The starting design is an 88-residue minibinder that rests its third and fourth helices against a loop-rich surface of an isochorismatase family protein from an Actinomycetes bacterium. All structures and binding outcomes described here are computed, with no experimental measurement behind them.

Target sequence: MSNALLVVDVQNWGFAGDWPVPDHEALLERIRERVESARANGELVVWVQNDGDADEMDAPGEFFWELTLAPADGERVWRKTTKDVFESNPDMAAWLRDQGVTSLDIIGLQSEMCVRSSTLGARDAGFIARPVAGLHGTYPEGTHDESGPTGVTAAELSARVDAELA

Starting binder sequence: METPQEEELLELLSRDPEEFTEEEFEEIFEEALDYFEHGDPESPIFRRLVRLFYRLLKAFRRHLRRHGGDPKKAARIRFRYRARFLNR

Predicted starting complex, target first:
């Protein structure tokens, strides 16, 4: 029985430039520490990188698309175009099982989007899976589209996801 | 009661986008983004302006495509809109 750390969409659009997620420096430092701890303890680290459409800031090849933290030798990067990484990658579950993985700690961006969807995808694929409180973040609710801001802060939204998926 | 800035934005964002040059699009977006930084998100006028803003973003994307412009300019404006809420 082994756990893997799934690091979702820790990319420059959320951690660098002029428009990072709230509290991005502290969040990135906590994520870095968890990745380093995983490596020190022989825990498998698996990276997820979202490919934005050609007209988006996170299109492949753009600065904002790049991973903010560097994968180490032997750590695999899974690319996706869906919120749920397992949906983009039909072979991912089998690969994780071949690595001996039965459970996943899920960290990264965005709490209510790719983190939530990939947690549910992992559970549907048969893994014990959870987002790790304090290790995922987002933007304030409703700031992605024409529905508009709801007044729910990024921290409140992340906490809702923790409660939902407990 | 609508503020003078709200009245101006309602007028500007409701105009036919065929009227605008790329520079005019960008000037309107700068004013809208300034308003969104300070406005009340629960206000019906704010929400109406958000919808009009997104309509104008779609038009701007079409304008950029039509004239060989940088398609990411509209995406950057959308990200700046999101950033208005980072430090609430």
């Amino acid at each position: 029985m082994s756990n893997a750390l799934l690091v979702v969409d820790v990319q420059n659009w959320g951690f660098a430039g002029d428009w990072p997620v709230p509290d991005h420096e502290a969040l990135l430092e906590r994520i870095r520490e968890r990745v380093e701890s995983a490596r020190a303890n022989g825990e498998l680290v698996v990276w997820v990188q979202n490919d934005g459409d050609a007209d988006e800031m996170d299109a492949p090849g753009e600065f904002f698309w790049e991973l903010t933290l560097a994968p180490a030798d032997g750590e695999r990067v899974w690319r996706k175009t869906t919120k749920d990484v397992f949906e983009s990658n039909p072979d991912m579950a089998a690969w994780l099982r071949d690595q001996g993985v039965t459970s996943l700690d899920i960290i990264g961006l965005q709490s209510e989007m790719c983190v939530r969807s990939s947690t549910l995808g992992a559970r549907d694929a048969g893994f014990i899976a959870r987002p790790v409180a304090g290790l995922h973040g987002t933007y304030p609710e409703g700031t992605h589209d024409e529905s508009g801001p709801t007044g729910v802060t990024a921290a409140e939204l992340s906490a809702r996801v923790d409660a939902e998926l407990a | 009661m609508e503020t003078p800035q709200e009245e101006e934005l309602l007028e500007l964002l409701s105009r036919d986008p065929e009227e605008f040059t790329e520079e005019e699009f960008e000037e309107i977006f700068e004013e809208a983004l300034d308003y969104f930084e300070h406005g009340d998100p629960e206000s019906p006028i704010f929400r109406r302006l958000v919808r009009l803003f997104y309509r104008l973003l779609k038009a701007f994307r079409r304008h950029l495509r039509r004239h060989g412009g940088d398609p990411k300019k509209a995406a950057r404006i959308r990200f700046r809109y999101r950033a208005r809420f980072l430090n609430r």

Helix 4 supplies most of the interface, setting F79 and L86 against target W19 and pairing K72 and R78 with target E62 and E56. From helix 3, V50 and Y54 meet target E146. Each variant is compared with the template, the best design so far.

## V50E

With V50E, the predicted affinity for the target falls sharply. The helix 3 valine lies against target E146, whereas the variant cannot be placed reliably. Repulsion between the new glutamate and E146 is a likely cause.

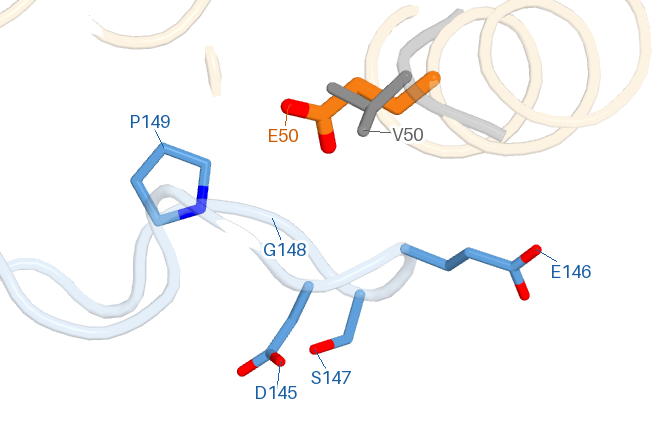
V50E, with the old side chain in gray, the new one in orange, and target residues D145 to P149 in blue. These views use one predicted model apiece and draw its polar contacts as dashes; the text follows the consensus of the predictions, so the two can differ.

## R88M

On this prediction, R88M would make binding essentially no different. The binder's terminal arginine only grazes target G151, while methionine settles against target P149. The added contact seems to be worth little, perhaps because a chain end is mobile, and the change is not kept.

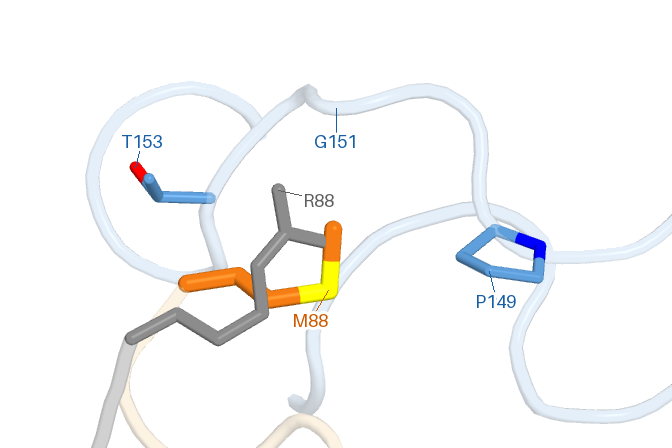
R88M beside target P149, G151 and T153.

## R80P

Binding is evaluated for R80P, which is predicted to hurt it severely. The arginine leans on target W19, and the variant has no dependable pose. Proline lacks the backbone hydrogen that a helix needs for its hydrogen bonds, so it probably distorts helix 4 in the middle of the interface.

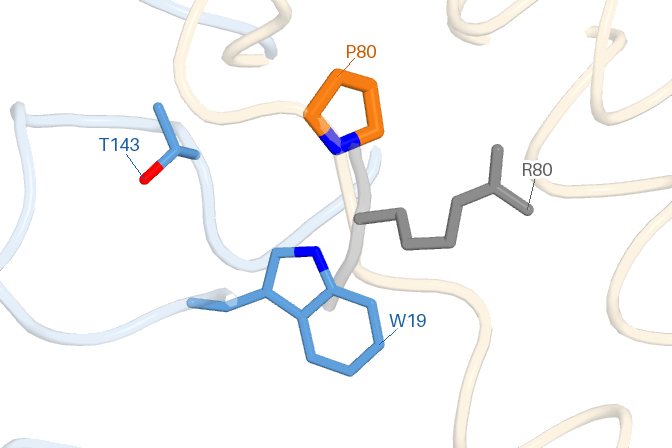
R80P laid onto the template's pose, with target W19 and T143.

## R88H

Modelled binding under R88H is roughly preserved. Histidine gives up the faint touch on target G151 and finds no lasting partner, while binder F85 loses target P140. Together with R88M, this suggests that the terminus contributes little, and arginine stays.

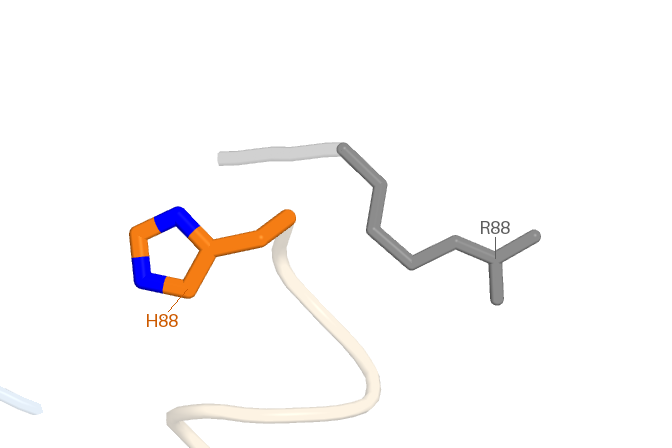
R88H with the old binder laid onto the new pose, and no target residue near enough to draw.

## R82E

With R82E, the computed affinity falls. The helix 4 arginine lies against target Y139, T143 and H144 and hydrogen-bonds to H144; with glutamate, the binder's placement becomes uncertain. A shorter, negative side chain probably cannot reproduce that fit, and may be unwelcome beside a target loop carrying D145 and E146.

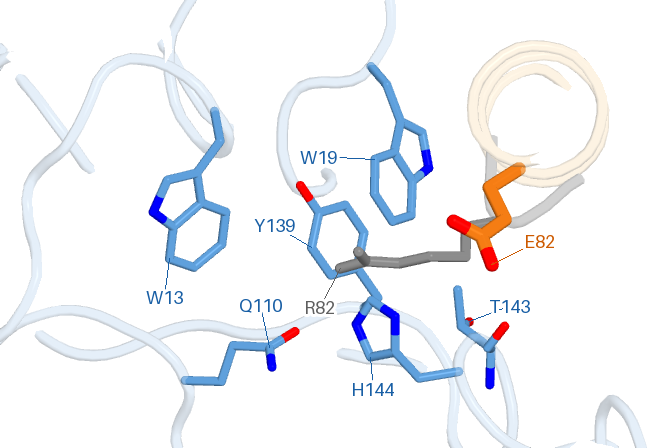
R82E among target W13, W19, Q110, Y139, T143 and H144.

## R82N+L86I

On this prediction, R82N+L86I would make binding weaker. In the template, R82 engages the target around H144, and L86, a helical turn later, covers target W19 to P22 and Y139. No trustworthy pose emerges for the variant. Asparagine may be too short, or the β-branched isoleucine may fit poorly, but their effects cannot be separated.

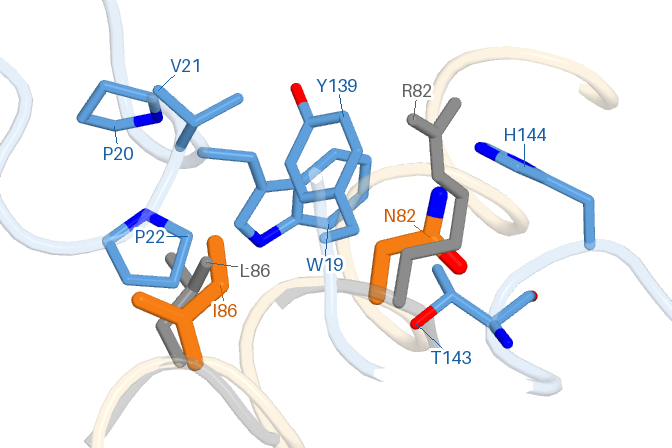
R82N+L86I with target W19 to P22, Y139, T143 and H144.

## R78V

When binding is modelled for R78V, the change hurts it. The helix 4 arginine forms a salt bridge with target E56, which a short, nonpolar valine cannot replace. That loss is a plausible cause, although the variant's position is too uncertain to show its contacts.

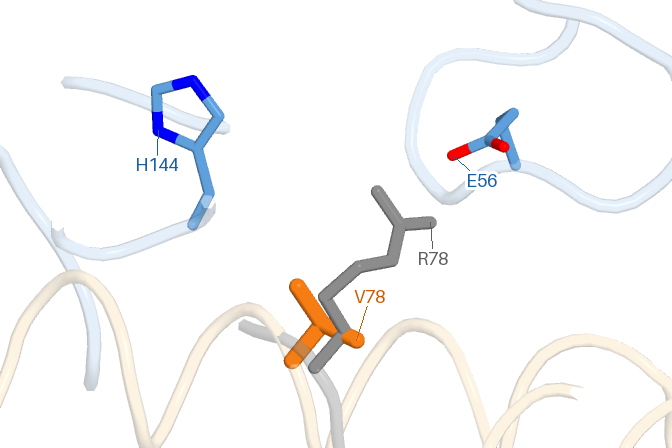
R78V near target E56 and H144.

## F79W

Predicted binding under F79W is improved. Phenylalanine sits against target W19 and M57; tryptophan keeps both and also reaches target W13, although binder F85 loses target P140. The larger ring system appears to fill this aromatic, hydrophobic patch more completely. The variant becomes the template.

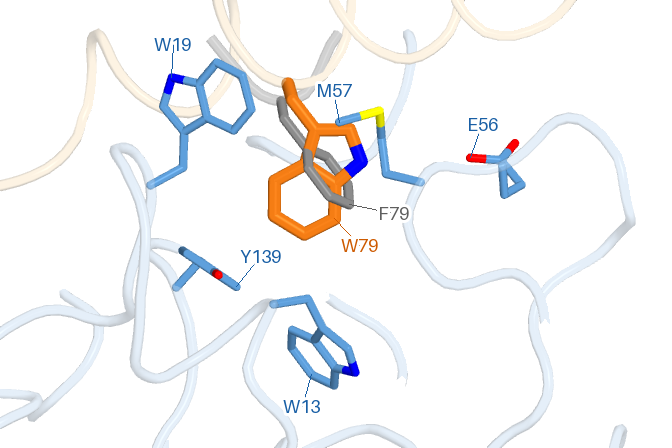
F79W among target W13, W19, E56, M57 and Y139.

## R76I

With R76I, the expected affinity drops. The helix 4 arginine rests on target M57, but isoleucine merely brushes target W19, and binder P41 also parts from target P149. Arginine's long, flexible chain seems to offer a reach that a more hydrophobic but shorter residue lacks.

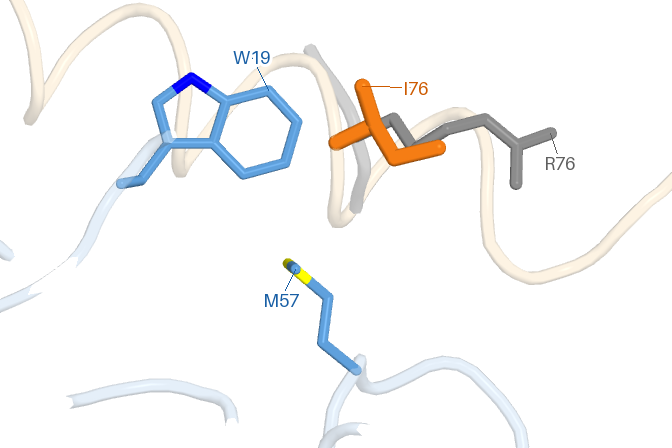
R76I beside target W19 and M57.

## Y54F

Y54F is predicted to make binding stronger. The helix 3 tyrosine contacts target D145 and E146, and phenylalanine adds H144 to these. The hydroxyl has no evident hydrogen bond to the target, so its removal may let the ring settle closer to the loop. The change joins F79W in the template.

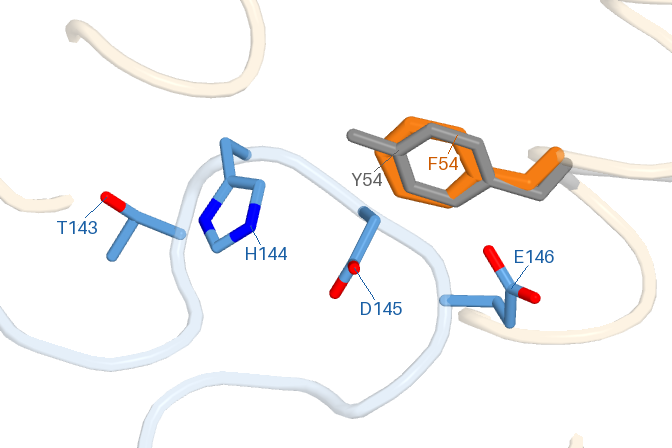
Y54F with target residues T143 to E146.

## R65K+A75S

Binding is evaluated for R65K+A75S, and the pair is predicted to help. On helix 3, lysine retains the arginine's salt bridge with target D55. On helix 4, alanine simply touches target E56 and M57, whereas serine hydrogen-bonds to E56 and to the M57 backbone. Binder R61 also gains a salt bridge with target E56, and binder W79 reaches target F64. The serine hydroxyl is an attractive explanation, but neither change is tested alone. Both are carried forward.

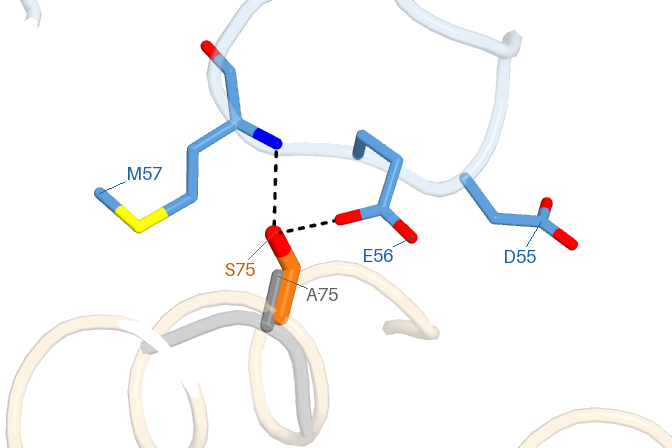
A75S with target D55, E56 and M57.

## F85M

Computed binding under F85M is impaired. Methionine meets the same target residues as phenylalanine, T143 and P149, so the local contacts do not explain the result. Elsewhere, binder L86 gains target P140, but binder R47, K65 and W79 lose their respective links to target S147, D55 and Y139. The rigid ring may help to hold the whole binder in position.

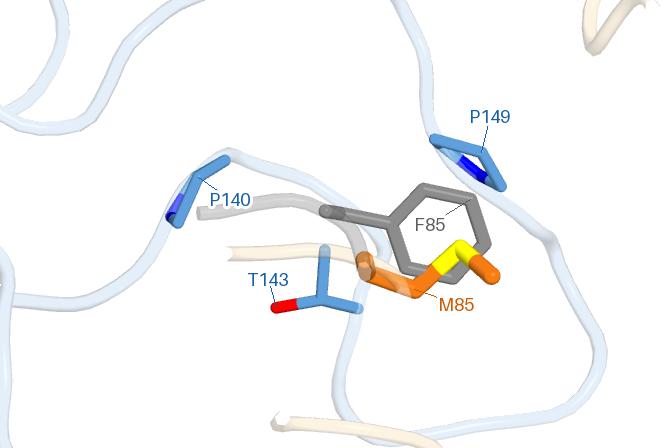
F85M near target P140, T143 and P149.

## A83G

With A83G, the modelled affinity rises. Alanine presses on target W19, which glycine hardly reaches. Binder R76 also leaves W19, and binder R47 loses its hydrogen bond to the target S147 backbone. These losses do not account for a gain, and glycine usually destabilizes helices, though removing the methyl group might relieve crowding at W19. The change enters the template.

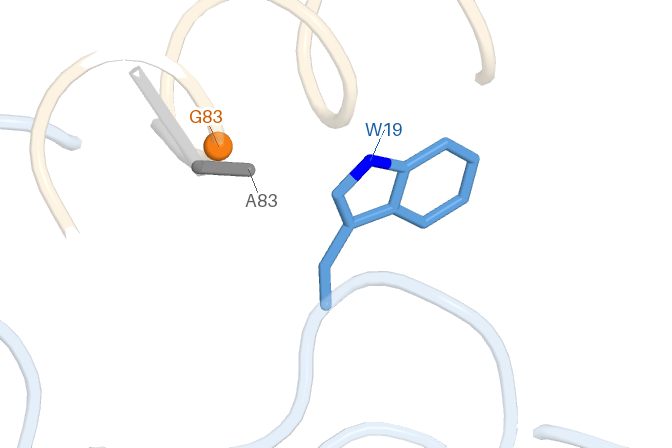
A83G beside target W19.

## W79F

On this prediction, W79F would weaken binding. The restored phenylalanine keeps target W19, M57 and F64 but loses W13 and Y139. Binder R76 regains target W19 and binder R82 hydrogen-bonds to target Y139, apparently without compensating. As with F79W, the larger ring seems the better fit, and tryptophan stays.

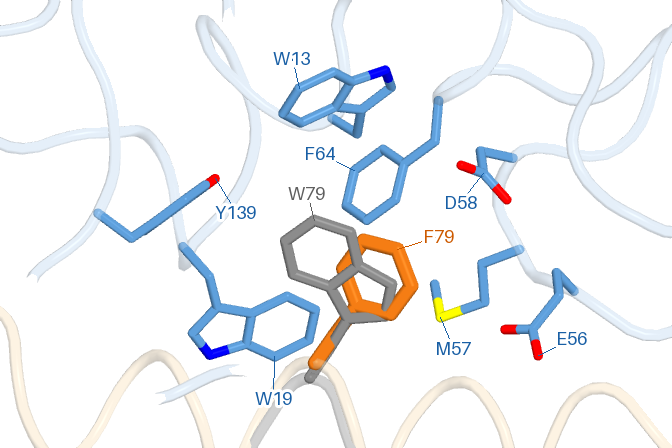
W79F among target residues including W13, W19, M57, F64 and Y139.

## R51I

Modelled binding is neither helped nor hurt appreciably by R51I. Both side chains only skim target E146 from helix 3, and binder R76 picks up target W19. The arginine forms no salt bridge here, which may be why its charge is dispensable. The template is unchanged.

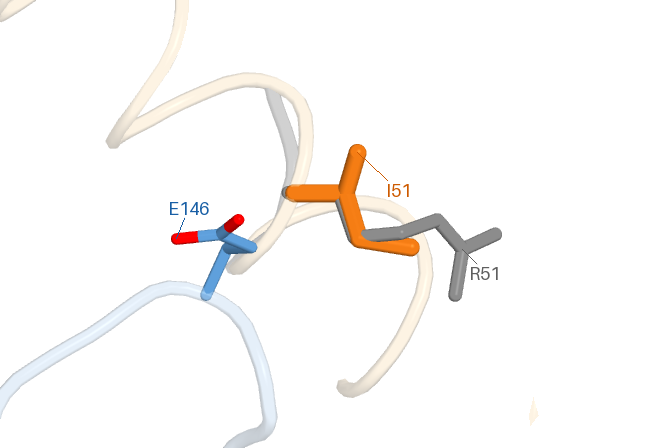
R51I beside target E146.

## The resulting interface

The best design carries Y54F+R65K+A75S+F79W+A83G. It has a confidently modelled interface and is predicted to bind far better than the starting design.

Final binder sequence: METPQEEELLELLSRDPEEFTEEEFEEIFEEALDYFEHGDPESPIFRRLVRLFFRLLKAFRRHLKRHGGDPKKASRIRWRYRGRFLNR

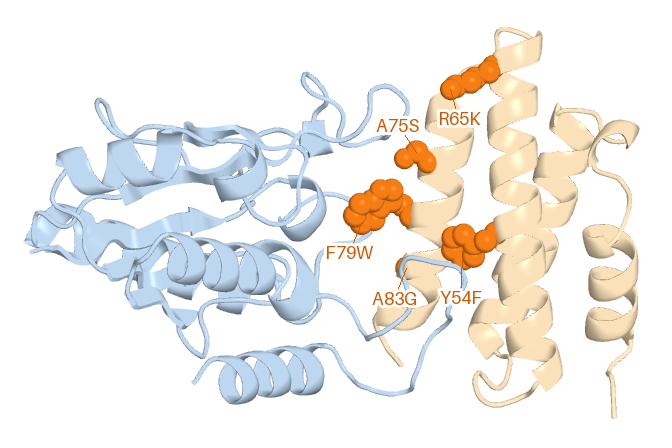
The final complex, with the target in pale blue, the binder in pale orange, and side chains that differ from the start as orange spheres.

The predictions favor an unbroken helix 4 with tryptophan at position 79, spanning target W13, W19, M57, F64 and Y139, and binder L86 alongside. Along the target loop from Y139 to P149, they favor phenylalanine at binder positions 54 and 85, arginine at 82 and nonpolar valine at 50. The acidic target stretch from D55 to E62 is met by basic residues at binder positions 61, 72 and 78, and by serine at 75, favored together with lysine at 65. Arginine is preferred to isoleucine at binder position 76, and glycine to alanine at 83, while 51 and 88 tolerate the changes tried.

The predictions disfavor glutamate at binder positions 50 and 82, proline within helix 4, loss of the salt bridge at 78, and smaller or more flexible replacements for the rings at 79 and 85.